# Editing a minibinder against thioredoxin TrxC

The target is thioredoxin TrxC from Xanthomonadaceae.

Target sequence: MDAATTQLACPHCLAINRVPDARMGDDPVCGRCQQPLFTGLPVALTAANAEALLLKSEQPVIIDAWAGWCGPCRSFAPVFAAACQRLEPQFRFVKLDTEAESQLASQFRIQSLPTLIAWQGSRDGGHEVARSSGALPMPAFMQWIAQSYGLA

Starting minibinder: QEAPYALSEAEEEEFERLYDDLEEAIRSGKDDRSLMYLLLKFVMKFRLKKLRKLYFQAMEMAVSQ

Computed backbone of the complex, before any changes:
């Protein structure tokens, strides 16, 4: 019997890993660098890792686009981090610093902060599923995630 | 778009295996994260309204105060 696997990039070394679905909750490690594929903490999305994390990973990816001067972004950060801690490995959580990554922010057409983007990656490709403008309290954030992926 | 309500024989077998795995994991005390991952893959593959609602309720419980 072929066990189903999930293809995903290591957030540390970008190597492509294939992990049996049944082992995704067992703290899987990267086969190249041996670091955990999920740490419970959001990953910084950058020009160097965006292809691997968004176009070569079979994951729903939640993106928080932010900037340091943005007061509501700072208030939302703990909500985003708590969701990350609770919902990995089902979802990958990434943060896009729109000042450090201005070209990525332009490609996503970020026009206000914070902007939340629900993304669906595949083994080769990916697409945006939904977005929301503004910070959300945890219950609304959970509802938004669920609605974005057809879970509610 | 409306999903079909009827599952193929292969899809029904996959559903029964996942359901049995969930029951066994609860009995044995297996980590909920493994089961939630498997369940998410199943509910995203099949558009079953009641199972999606149950998954959402479990997701909310995982992050609630």
């Amino acid at each position: 019997m072929d066990a189903a696997t999930t293809q995903l990039a290591c957030p540390h070394c970008l190597a492509i890993n294939r992990v049996p679905d049944a082992r995704m909750g067992d703290d899987p490690v990267c086969g190249r660098c041996q670091q955990p594929l999920f740490t419970g903490l959001p990953v910084a999305l950058t020009a160097a890792n965006a292809e691997a994390l968004l176009l070569k990973s079979e994951q729903p990816v939640i993106i928080d686009a932010w900037a340091g001067w943005c007061g509501p972004c700072r208030s939302f950060a703990p909500v985003f981090a708590a969701a990350c801690q609770r919902l990995e490995p089902q979802f990958r959580f990434v943060k896009l610093d729109t000042e450090a990554e201005s070209q990525l922010a332009s490609q996503f057409r970020i026009q206000s902060l914070p902007t939340l983007i629900a993304w669906q990656g595949s083994r080769d490709g990916g697409h945006e599923v939904a977005r929301s403008s503004g910070a959300l309290p945890m219950p609304a954030f959970m509802q938004w995630i669920a609605q974005s992926y057809g879970l509610a | 778009q409306e999903a079909p309500y009827a599952l193929s024989e292969a899809e029904e077998e996959e559903f029964e295996r996942l359901y049995d795995d969930l029951e066994e994991a609860i009995r044995s005390g297996k980590d909920d994260r493994s089961l939630m991952y498997l369940l998410l893959k199943f509910v995203m593959k099949f558009r079953l309204k009641k199972l999606r609602k149950l998954y959402f309720q479990a997701m909310e419980m995982a992050v609630s105060q």

Every structure and effect described here comes from computation, and none has been measured in the laboratory.

## Binder helix 2 and the tip of helix 3

We begin with L40Y+M44F, made on the starting design, our template until a variant improves on it. In binder helix 2, Leu40 rests against the target's Gln90 and Leu151, and Met44 against its Tyr149. The predicted effect is negative, and the binder can no longer be placed reliably. Two aromatic rings a turn apart may be too bulky, though we cannot blame either alone.

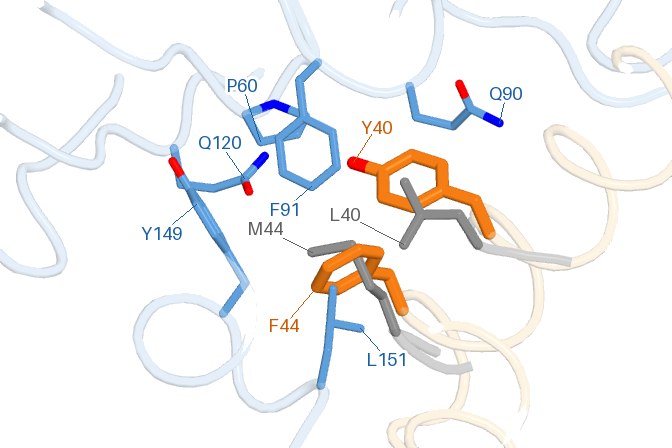
L40Y+M44F near target Gln90, Phe91, Tyr149 and Leu151, with old side chains in gray, new ones in orange and target residues in blue. Here and below, any dashes link polar atoms that lie close in one sampled model; the text goes by what most predictions agree on, which may be fewer bonds.

Now take K41S. Binder Lys41, also in helix 2, lies along the target's Asp21 and forms a salt bridge with it. This edit is expected to reduce affinity, and it leaves the binding mode uncertain. Serine is short and neutral, so the lost charge pair is a likely cause.

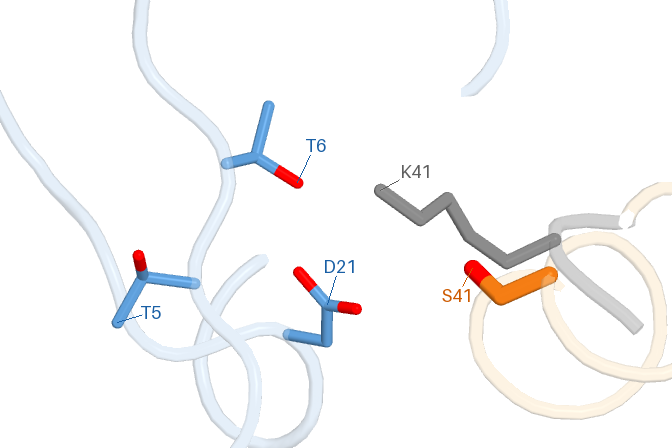
K41S beside target Thr5, Thr6 and Asp21.

Over in binder helix 3, V63Y replaces a valine nestled among the target's Arg86, Leu87, Met138 and Met142. Here the predicted effect is negative, with no dependable model of the complex. A large ring with a polar tip probably fits poorly in this mostly greasy spot.

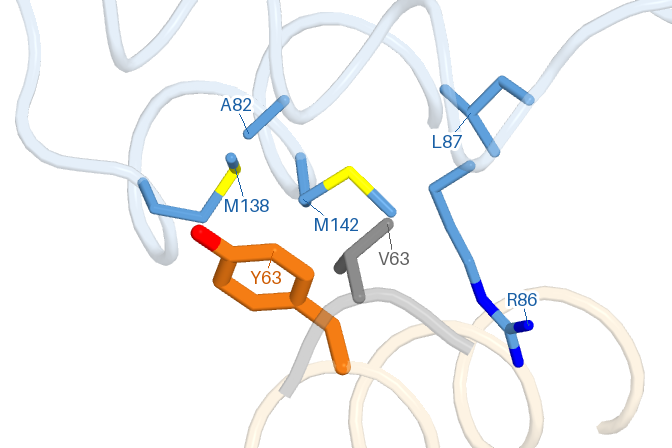
V63Y among target Arg86, Leu87, Met138 and Met142.

Consider D31Q+Y37R. Asp31, in a binder loop, only grazes target Gly25. Tyr37, in helix 2, hydrogen-bonds to the target's Thr6 and lies against its Asp21, Met24, Pro89 and Gln90. The pair is expected to reduce affinity, and the placement becomes doubtful. I would suspect the loss of the well-surrounded ring, but this variant cannot separate the edits.

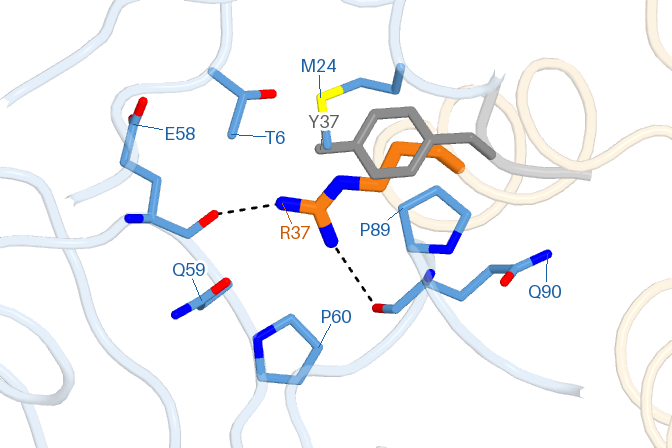
The Y37R edit with target Thr6, Met24, Pro89 and Gln90.

K41F returns to the binder lysine paired with target Asp21. We get a negative predicted effect and no trustworthy arrangement of the two proteins. Phenylalanine supplies the bulk that serine lacks, so their shared outcome suggests that the positive charge matters.

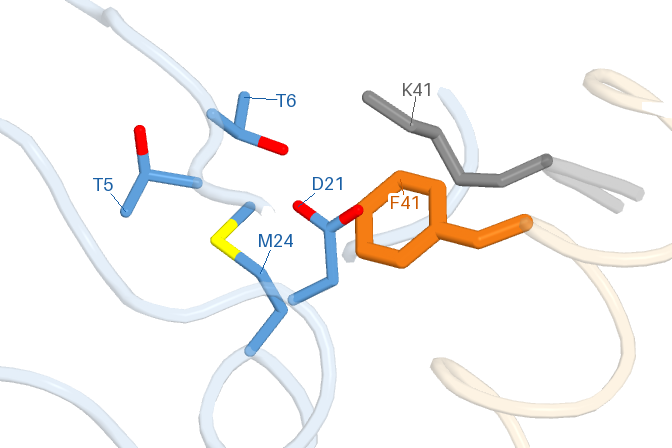
K41F, overlaid on the template's pose, near target Thr6, Asp21 and Met24.

M36Y+L38E changes two residues in binder helix 2: Met36 touches the target's Gln90, and Leu38 its Asp21. Affinity is expected to fall, and the model does not settle on a clear pose. Glutamate could be repelled by that aspartate, although the tyrosine may also contribute.

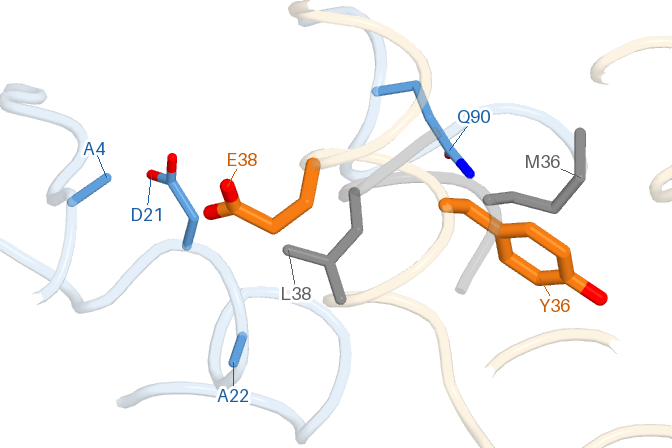
M36Y+L38E, overlaid on the template's pose, with target Asp21, Ala22 and Gln90.

## Binder positions 59, 37, 56 and 33

With M59F we edit a helix 3 methionine that reaches the target's Leu87, Phe91 and Met142. The predicted effect is neutral, so the template stays. The ring keeps Leu87 and Met142 but misses Phe91, and binder Val63 loses target Leu87 and Met138. Meanwhile, binder Tyr37 gains packing against target Thr6, and binder Lys41 a hydrogen bond to it. These gains and losses may simply cancel.

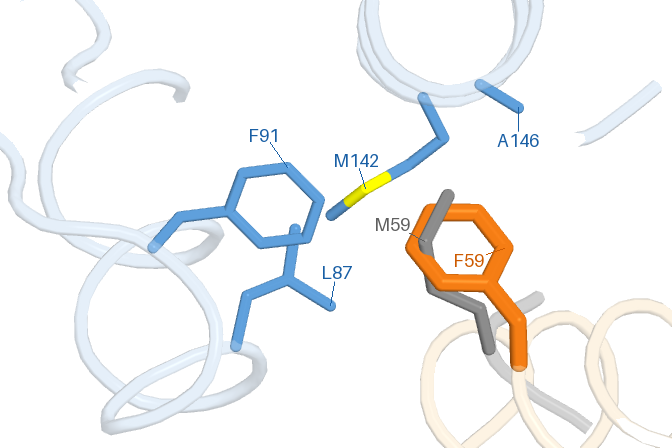
M59F with target Leu87, Phe91, Met142 and Ala146.

Y37K alters only the binder tyrosine that spans the target's Thr6, Asp21, Met24, Pro89 and Gln90. It is expected to reduce affinity, and no reliable complex emerges. Even with an aspartate nearby, a flexible, charged chain seems a poor substitute for a flat ring.

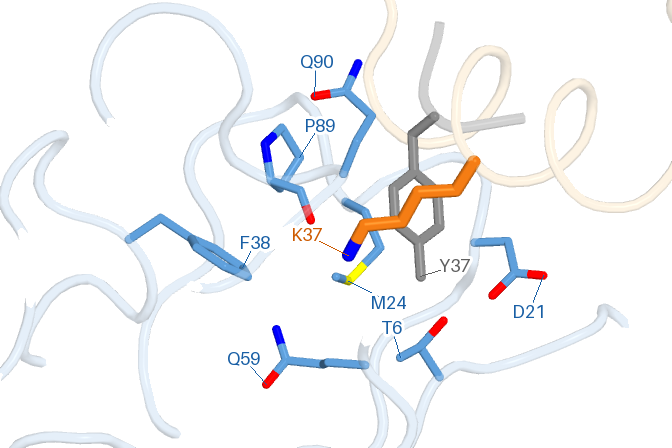
Y37K, overlaid on the template's pose, among target Thr6, Asp21, Met24, Pro89 and Gln90.

In binder helix 3, Phe56 covers the target's Gln143, Ala146 and Ala152, and F56K makes it a lysine. The predicted effect is negative, with the binder's position left unresolved. Those alanines offer a nonpolar surface, which would do little to compensate a partly buried charge.

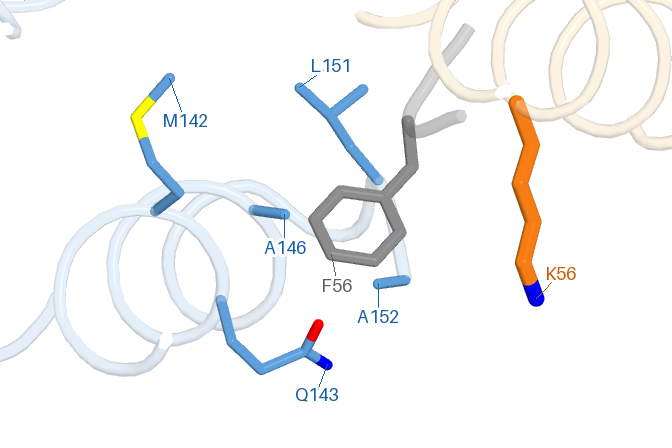
F56K facing target Gln143, Ala146 and Ala152.

What about Y37L, which puts a nonpolar side chain where the binder's tyrosine meets target Met24, Pro89 and their neighbors? Predicted affinity drops, and the pose is uncertain. Hydrophobicity alone appears insufficient, perhaps because leucine lacks the ring's reach and flat face.

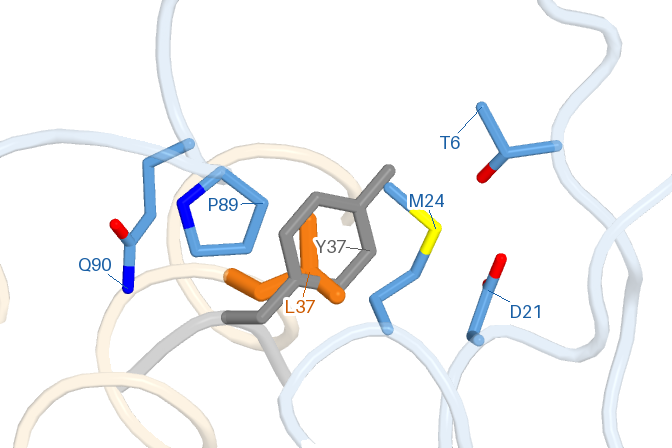
Y37L among target Thr6, Asp21, Met24, Pro89 and Gln90.

R33N acts near the start of binder helix 2, where Arg33 forms a salt bridge with target Asp27 and a hydrogen bond to the backbone of target Glu88. The predicted effect is negative, and we have no firm pose to inspect. Asparagine is uncharged and probably too short to link those two loops.

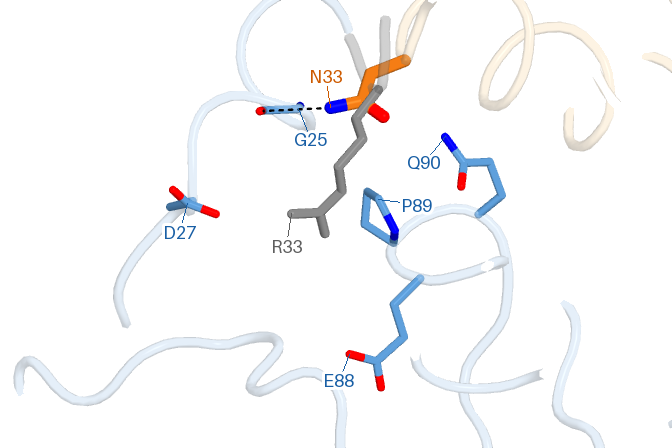
R33N near target Gly25, Asp27, Glu88 and Pro89.

## Binder helix 3, facing the target's tail and Arg86

Binder Arg52 lies along the target's Gly150 and Leu151 and hydrogen-bonds to the Gly150 backbone. Shortening it with R52V is expected to reduce affinity, and the complex becomes ill-defined. Valine may not reach the target's tail, and its branched shape is less suited to a helix.

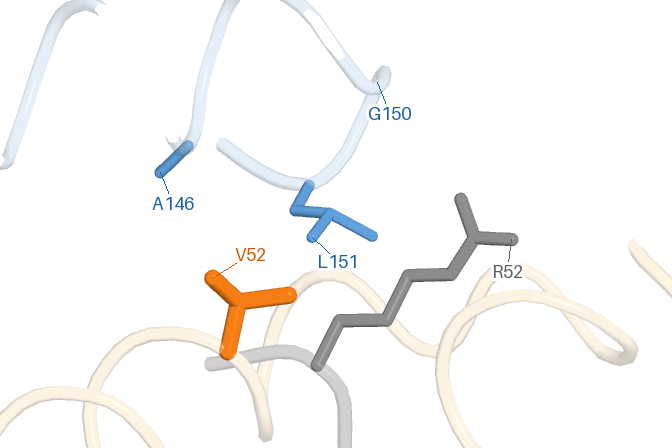
R52V beside target Ala146, Gly150 and Leu151.

Further along, A62D replaces a binder alanine that just brushes target Arg86. The predicted effect is negative, without a credible placement. So faint a contact does not explain this, though aspartate's weak tendency to form helices may play a part.

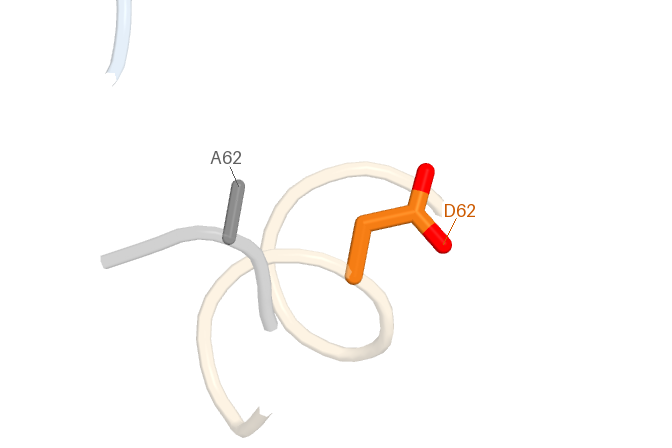
A62D, overlaid on the template's pose, with no target residue close enough to draw.

R52F+K53E changes the binder arginine at target Gly150 and Leu151, along with Lys53, which only skims Leu151. Affinity is expected to stay about the same, and neither edit is kept.

The binder shifts, with Phe52 against target Ala146 and Leu151, and Glu53 making no lasting contact. Binder Arg33 picks up target Gly25, and binder Met44 picks up Phe91 and Leu151. In exchange, the binder's Tyr55, Phe56 and Met59 lose the target's Leu151, Ala152 and Leu87, respectively. The arginine's hydrogen bond thus looks dispensable in this pairing, perhaps because a large side chain still reaches the tail.

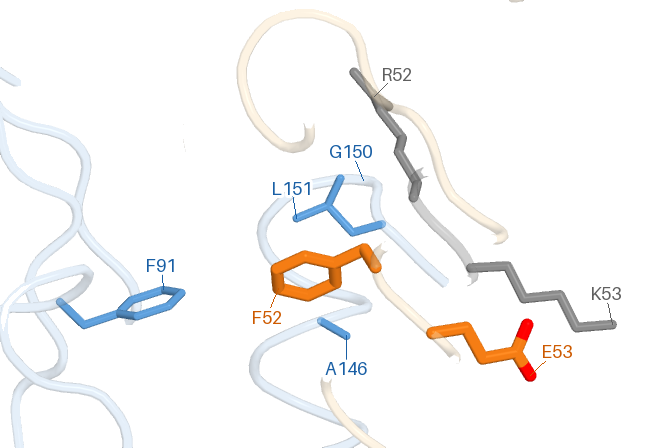
R52F+K53E with target Phe91, Ala146, Gly150 and Leu151.

## Binder helix 2 and the loops

Y37F+L38I removes the hydroxyl from binder Tyr37, which hydrogen-bonds to target Thr6, and reshapes Leu38, which touches target Asp21. The predicted effect is positive, and this variant becomes the template.

Phe37 lies against the target's Thr6, Asp21, Met24 and Gln90, while Ile38 keeps Asp21. Binder Lys41 now hydrogen-bonds to target Thr6 and the Thr5 backbone, and binder Ser34 trades its hydrogen bond to target Asp26 for contact with Ala22. Set beside the arginine, lysine and leucine variants, this suggests that the ring matters more than its hydroxyl. Still, neither edit can claim the gain alone.

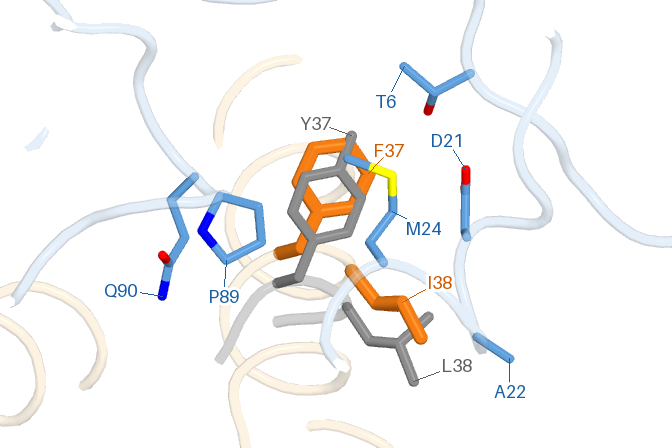
Y37F+L38I among target Thr6, Asp21, Ala22, Met24 and Gln90.

In this template, binder Leu40 touches the target's Gln90, Phe91 and Leu151, and L40T makes it smaller and more polar. The edit is expected to enhance affinity, so we carry it forward. Thr40 retains only Gln90, while binder Met44 gains target Leu151. A smaller residue may let its neighbors settle closer, which would also fit the earlier result with tyrosine here.

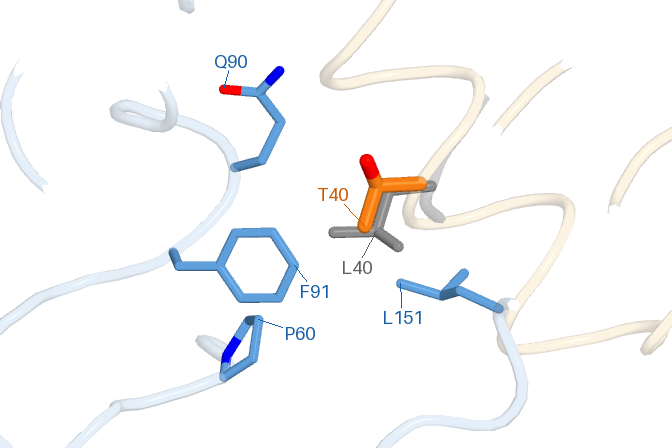
L40T beside target Gln90, Phe91 and Leu151.

R47Q edits a binder loop residue with no persistent target contact. The predicted effect is negligible, and the template keeps its arginine. Glutamine makes only glancing contact with target Tyr149 and Gly150, apparently too little to matter.

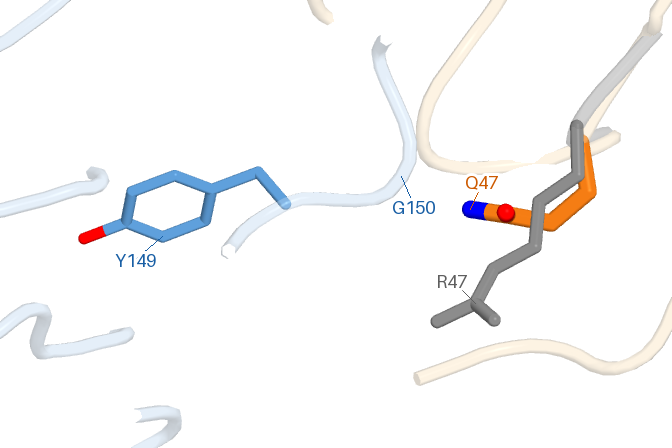
R47Q near target Tyr149 and Gly150.

A6P lies in the binder's N-terminal loop, where Ala6 likewise has no stable contact with the target. The predicted effect is strongly positive, giving us a new template. Pro6 makes no lasting contact either. Elsewhere, binder Arg33 gains a hydrogen bond to the backbone of target Gln85, and binder Lys41 loses its bond to target Thr5. Proline might stiffen the loop, but the contacts do not account for so large a change.

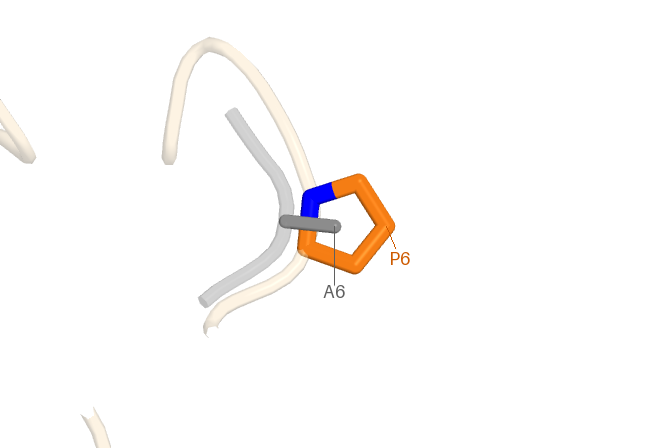
A6P, with no target residue near enough to be shown.

M36P places proline within binder helix 2, where Met36 leans on target Gln90. This is expected to reduce affinity sharply; the pose becomes unreliable, and the edit is dropped. Proline cannot donate the backbone hydrogen bond that a helix needs, so it probably distorts the segment carrying Arg33, Phe37 and Lys41.

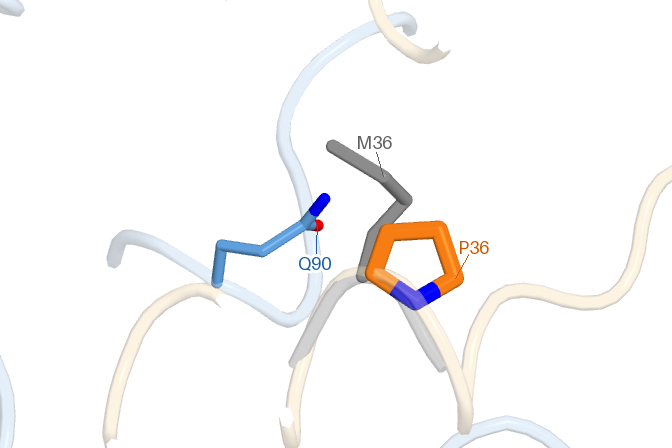
M36P next to target Gln90.

## What the predictions favor against TrxC

The best design carries A6P+Y37F+L38I+L40T. It is expected to bind far more strongly than the starting design, and its interface is modelled with confidence.

Final sequence: QEAPYPLSEAEEEEFERLYDDLEEAIRSGKDDRSLMFILTKFVMKFRLKKLRKLYFQAMEMAVSQ

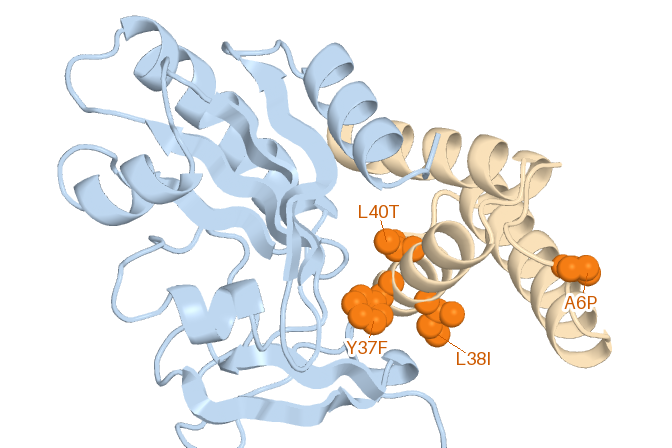
The final complex, with the target in pale blue, the binder in pale orange and the side chains that differ from the start as orange spheres.

On binder helix 2, the predictions favor an aromatic ring at position 37, against the target's Thr6, Asp21, Met24 and Pro89. They favor long, positively charged side chains on either side: Lys41 for target Asp21 and Thr6, and Arg33, which in the final model bonds to the target backbone at Gln85 and Glu88. Beside target Gln90, compact threonine is preferred at binder position 40, with methionines retained at 36 and 44. Isoleucine suits position 38, at least alongside Phe37.

On helix 3, they favor nonpolar side chains. Binder Phe56 covers target Ala146 and its neighbors, while Met59 and compact Val63 meet the patch around target Leu87 and Met142. Phenylalanine is tolerated at 59, and position 52 seems to need a large residue that reaches target Leu151. Away from the interface, proline is favored at binder position 6, for reasons that remain unclear.

The predictions argue against losing the ring at binder position 37 or the charges at 33 and 41, and against lysine at 56, valine at 52, aspartate at 62 and tyrosine at 63. L40Y+M44F and M36Y+L38E are disfavored as pairs, and proline at position 36, within helix 2, is the edit most clearly to be avoided.